Q: A tryptophan sits among the helices of this site on the Metanogen output domain-containing protein from Chloroflexota bacterium.

The target is: MAELNIPKVELQEAIQLALATWGQMCDASFQALADRFGAEEAIEILRPHLEKVGEPAPIFAEMMGITGNDATTIASLFCLYEQEVLKVEGKVTEASPDRVVKESYQCPFQSLSPGFCQAFTLVAEGMGKAINPEYKITTTKMMTAGDSHCEWIIEKK

The starting 70-residue minibinder is: SLSKEELVKILAQLITLGFFFFRAILFRRGRDIDEEKRKKFEKETRDYIDKFAKEYGFPPEVKEALKSLL

The two are predicted to dock like this:
């Protein structure tokens, strides 16, 4: 009887495989919407739905000991997801109550479409609004769009 | 082909499930969290799971699976 080669996979590797698969499914779903309506219209169709996904953010932030309502509070929550779940390699380059800038040099989703990153940003906007609507989140560079690294900025409107 | 509403629903479901999964990973890694904070987080998260399941039509099995992560 032939033996199957079934490699062992450590837990963190399994999480990264699940994240990549989930990202591909989300990207494919976005592309289906964008193929029908155009990428810009697809984002606007999705905006109220994906921003709503961010609404529970204050509950989770409080549970994790992330307190306050300024740019550093919102950024700490984003970095918690990026660092501890997604294993994004990155660096905070500016940090103050009014402004945080974060660079990212590797991401499990970096080979997906720019539209996926834009859609994902809608969730981040929802999280930020739920914590403090006086701040905005802007994705200024995307590896999915050909930039050498990703960058987002949280700052007062 | 699927309607606009069906495509939006599928993507909203996928994104919502992903974020509940992310939170579950973080919750398990932080298992020495104060019991009172843990109970509050569990209750509020269950309420959001019910809300999103009603709005986006999660099958009962998926809703219960998400709750079992808590």

How should I read the trials?

A: Every structure and binding effect here is computed, not measured. Each trial is compared with the parent sequence, the best design so far, which changes only when a variant improves on it.

Q: Does F19H/F27Y strengthen or weaken the complex?

A: It is predicted to weaken it. In binder helix 1, position 19 keeps target V53 and Y81 but loses F120 and V123, while position 27 still touches M63. Polar histidine may suit that greasy patch poorly, though neither mutation is isolated.

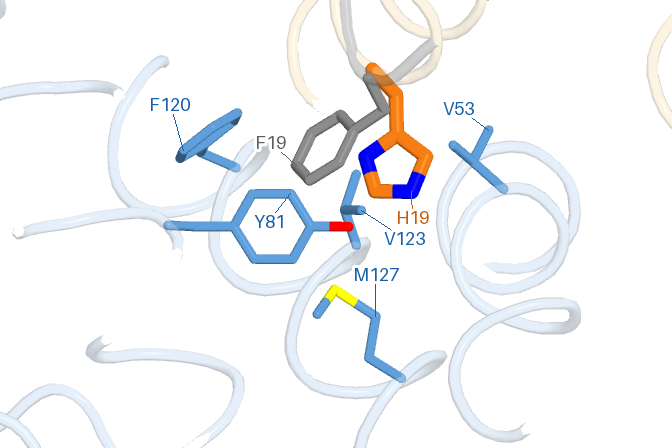
F19H, old side chain gray and new orange, with target V53, Y81, F120 and V123 in blue. Only one of the repeated predictions is pictured each time, with dashes for its possible hydrogen bonds; the text follows the consensus of the predictions, so the two can differ.

Q: Tell me whether F19Y leaves binding better or worse.

A: Worse, by prediction. Tyrosine also loses target F120 and V123, and binder R23 loses its hydrogen bond to target Y81. The added hydroxyl is probably awkward in these nonpolar surroundings.

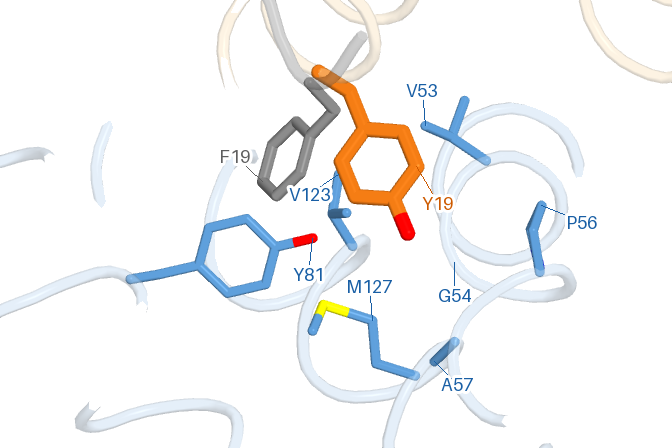
F19Y with target V53, Y81 and V123.

Q: Is binding diminished in the I15F variant?

A: No, predicted binding is enhanced. This helix 1 position keeps target W22, C26, L50 and V53 and adds F116, A119, F120 and V123. The ring seems to fill a hydrophobic pocket too deep for isoleucine. I15F joins the parent sequence.

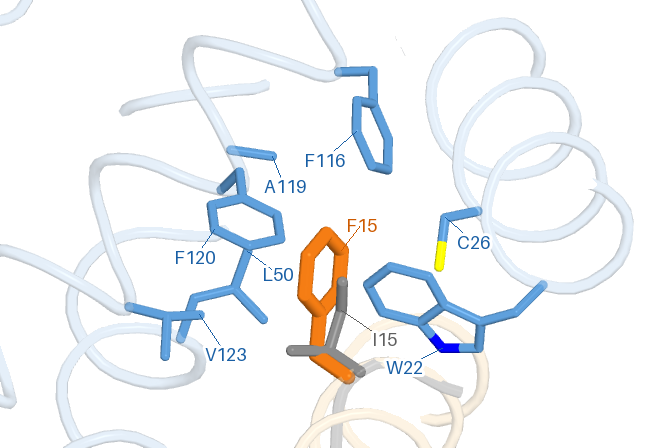
I15F with target W22, F116, A119, F120 and V123.

Q: Would L11I make this binder worse or better?

A: Neither, as modelled. The helix 1 side chain trades target C26 and F30 for L33, keeping S29 and L46, apparently an even exchange. Leucine stays.

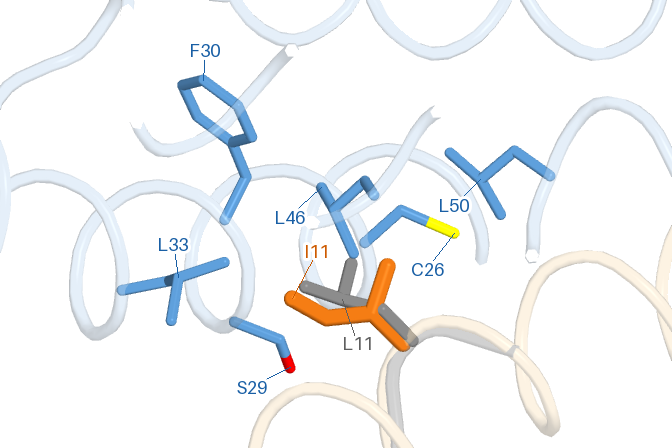
L11I with target C26, F30, L33 and L46.

Q: Would L2F/A12I/F52H strengthen the grip?

A: No, it weakens the predicted grip. Binder loop position 2 keeps its backbone hydrogen bond to target R36, and I12 in helix 1 reaches target H49, but H52 in helix 2 loses the packing against target K52 and V53. The salt bridge from binder K51 to target E55 also goes, as does the hydrogen bond from binder Y56 to target H49. No single mutation can be blamed.

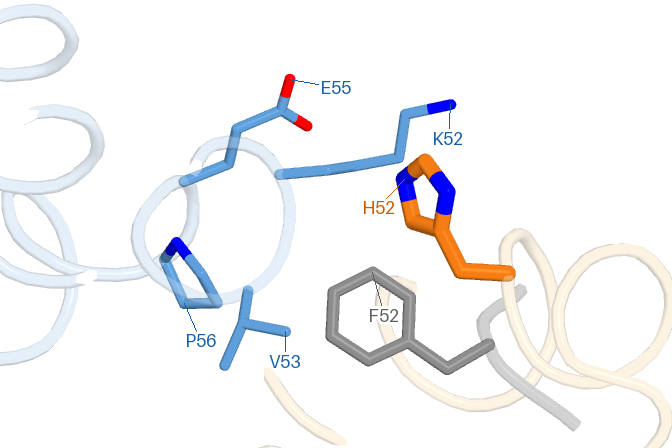
F52H with target K52, V53 and E55.

Q: Is the Y56T variant going to bind worse?

A: Yes, it is expected to. The helix 2 tyrosine rests against target H49 and hydrogen-bonds to it, while threonine seems too short to reach. Binder K51 again loses its salt bridge.

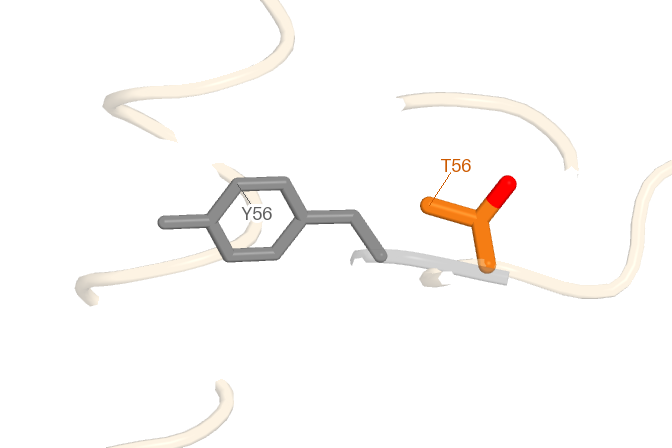
Y56T, with the old binder overlaid on the new pose.

Q: Does Y48I strengthen or weaken the complex?

A: Neither, in the prediction. This helix 2 position keeps target P56 and gives up E55 and I59, suggesting that the ring is dispensable. The parent sequence retains tyrosine.

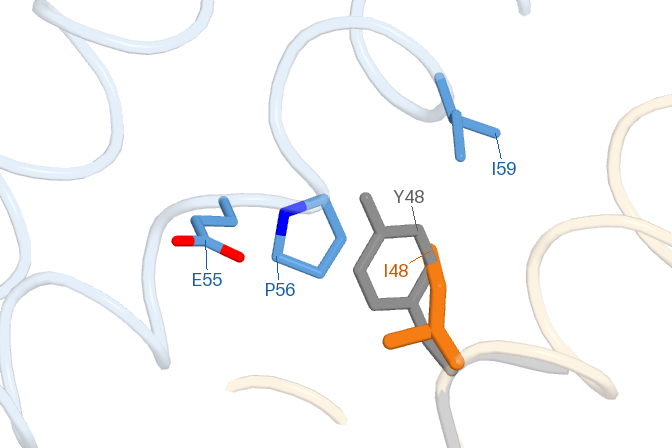
Y48I with target E55, P56 and I59.

Q: Does A12M leave binding better or worse?

A: Better, as computed. The helix 1 alanine only grazes target L50 and V53, whereas methionine settles against both and H49, plausibly filling a gap with its flexible chain. A12M is carried forward.

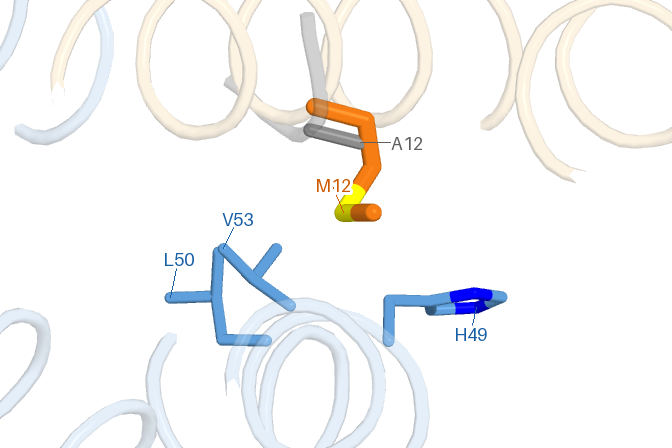
A12M with target H49, L50 and V53.

Q: Is binding diminished with R23N/G30L/F52Y?

A: No, modelled binding is enhanced. N23 in binder helix 1 loses target P56 but keeps F60 and the hydrogen bond to Y81. Binder loop residue L30 reaches target M64 and L80, where glycine had no stable contact, and binder Y52 adds a hydrogen bond to the target K52 backbone. Either addition could help, but the credit cannot be divided. All three enter the parent sequence.

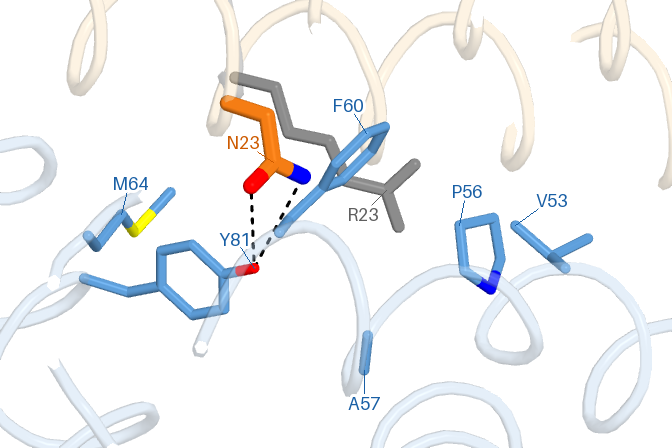
R23N with target P56, F60 and Y81.

Q: Hypothetically, would L11F make binding worse or better?

A: Worse, by prediction. The ring keeps leucine's partners and adds target L50, but binder M12 loses target V53 and binder F15 loses target A119. The extra bulk may displace its neighbours.

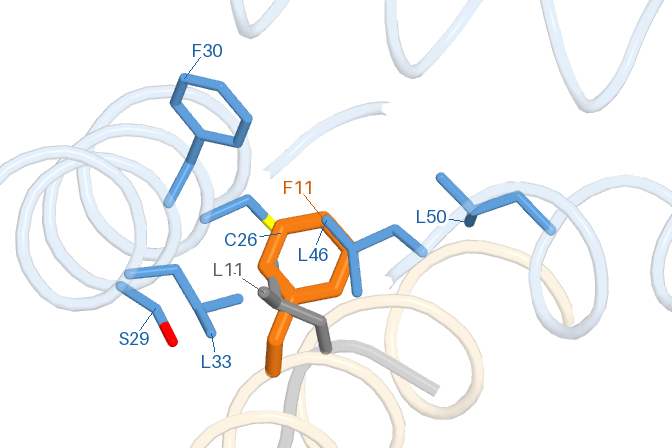
L11F with target C26, F30, L46 and L50.

Q: Would L17H strengthen the grip?

A: No, the computed grip weakens. The helix 1 leucine lies against the target's tryptophan, W22, while histidine finds no lasting contact. Nonpolar cover for that ring appears useful.

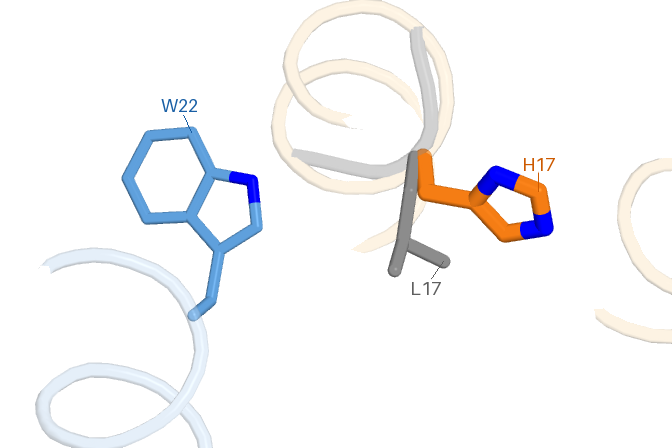
L17H with target W22.

Q: Is F22M/K37R going to bind worse?

A: No, about equally in the prediction. In binder helix 1, M22 exchanges target L19 and L86 for W22, keeping Y81, V85 and F120. In helix 2, R37 leans on target M63, which lysine only brushed. Gains may offset losses, and neither mutation is kept.

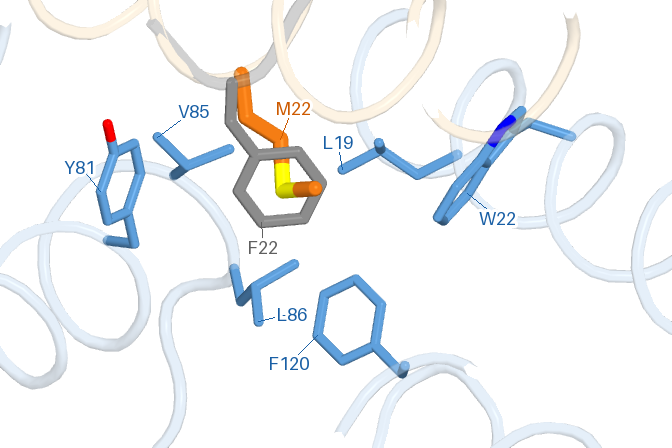
F22M with target L19, W22, Y81 and L86.

Q: Does Y48E strengthen or weaken the complex?

A: It greatly weakens the predicted complex. Glutamate keeps target P56 and adds I59, but binder K51 loses its salt bridge and binder Y56 its hydrogen bond. Since isoleucine is tolerated here, the likely trouble is a negative charge on a nonpolar patch near target E55.

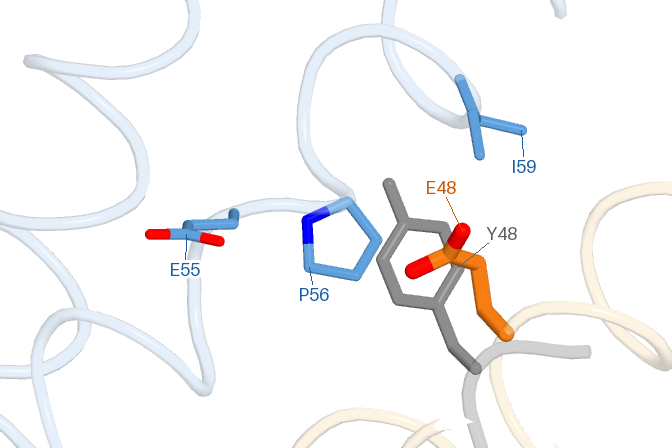
Y48E with target E55, P56 and I59.

Q: Tell me whether S1H/E44L leaves binding better or worse.

A: Neither; predicted binding looks about equal. The binder's first residue makes no sustained contact either way, and position 44 in helix 2 touches target I59 and F60 with either side chain. The parent sequence stands.

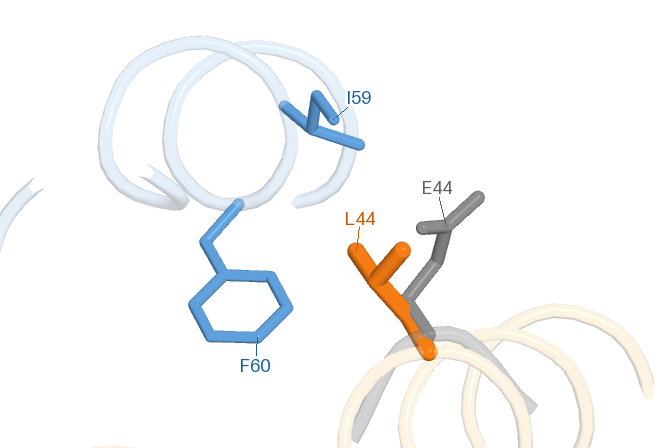
E44L with target I59 and F60.

Q: Is binding diminished in the F15M variant?

A: Yes, as modelled. Methionine holds target W22, C26, L50 and F120 but loses F116, A119 and V123. Like isoleucine, it seems to underfill the pocket.

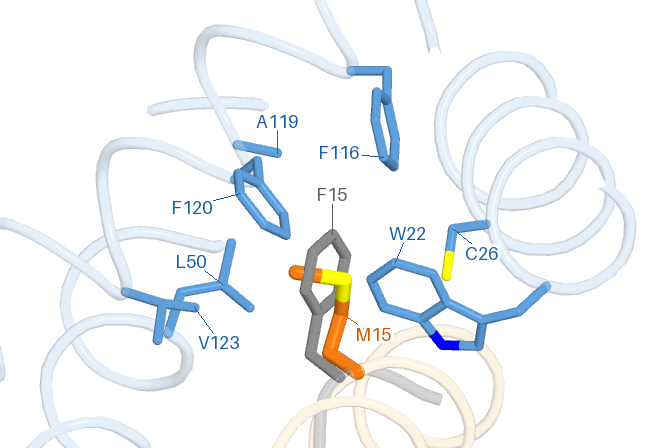
F15M with target W22, F116, A119 and V123.

Q: Would F27I/Y52V make this binder worse or better?

A: Better, by prediction, although the mutated residues' own contacts don't explain it. Binder I27 keeps target F60, M63 and M64, while V52 gives up target K52 and V53. Elsewhere, binder F15 gains target V53 and binder F19 gains target A57 and Y81, so helix 1 may seat better. Both mutations are kept.

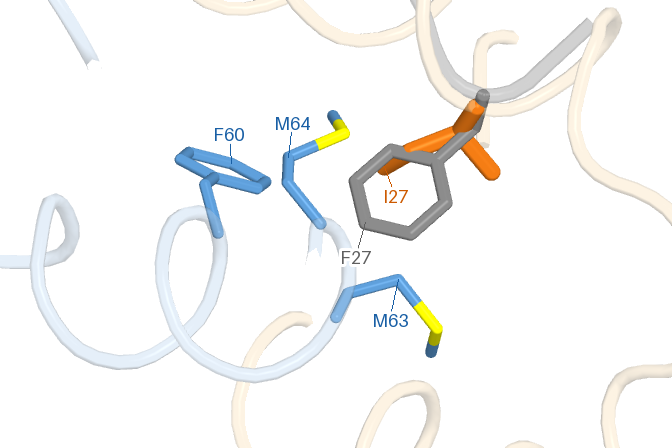
F27I with target F60, M63 and M64.

Q: Would L26G strengthen the grip?

A: No, it weakens the modelled grip. The helix 1 leucine nestles among target M64, L80, Y81, E84 and V85, whereas glycine only skims M64 and V85. That probably leaves a cavity and may loosen the helix.

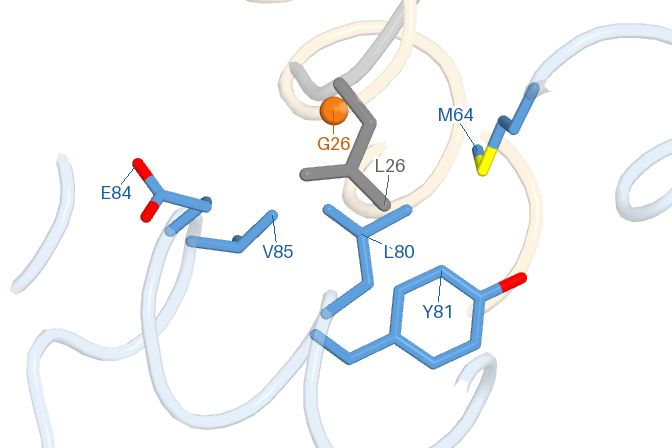
L26G with target M64, L80, Y81, E84 and V85.

Q: Which design is best overall?

A: The one carrying A12M/I15F/R23N/F27I/G30L/F52V. It is predicted to bind far better than the start, with a confidently modelled interface.

Its sequence is: SLSKEELVKILMQLFTLGFFFFNAILIRRLRDIDEEKRKKFEKETRDYIDKVAKEYGFPPEVKEALKSLL

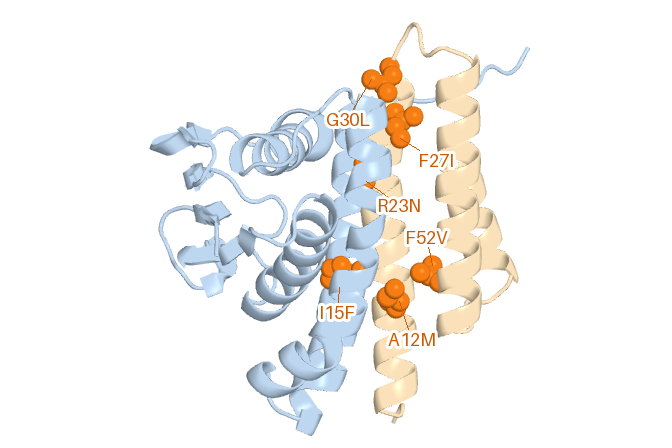
The final complex, target pale blue and binder pale orange, with side chains that differ from the start as orange spheres.

Q: What does this target want from a binder?

A: The predictions favor a broad hydrophobic face on binder helix 1. That means phenylalanine at 15 for the pocket by target W22 and F120, phenylalanine over more polar rings at 19, methionine at 12, leucine at 17 and 26, and a medium aliphatic residue at 11. N23, I27, L30 and V52 are favored only as parts of combinations. On helix 2, the predictions favor keeping Y56 against target H49 and K51 paired with target E55.

They disfavor a ring at binder position 11, histidine at 17, smaller side chains at 15, 26 or 56, and above all glutamate at 48.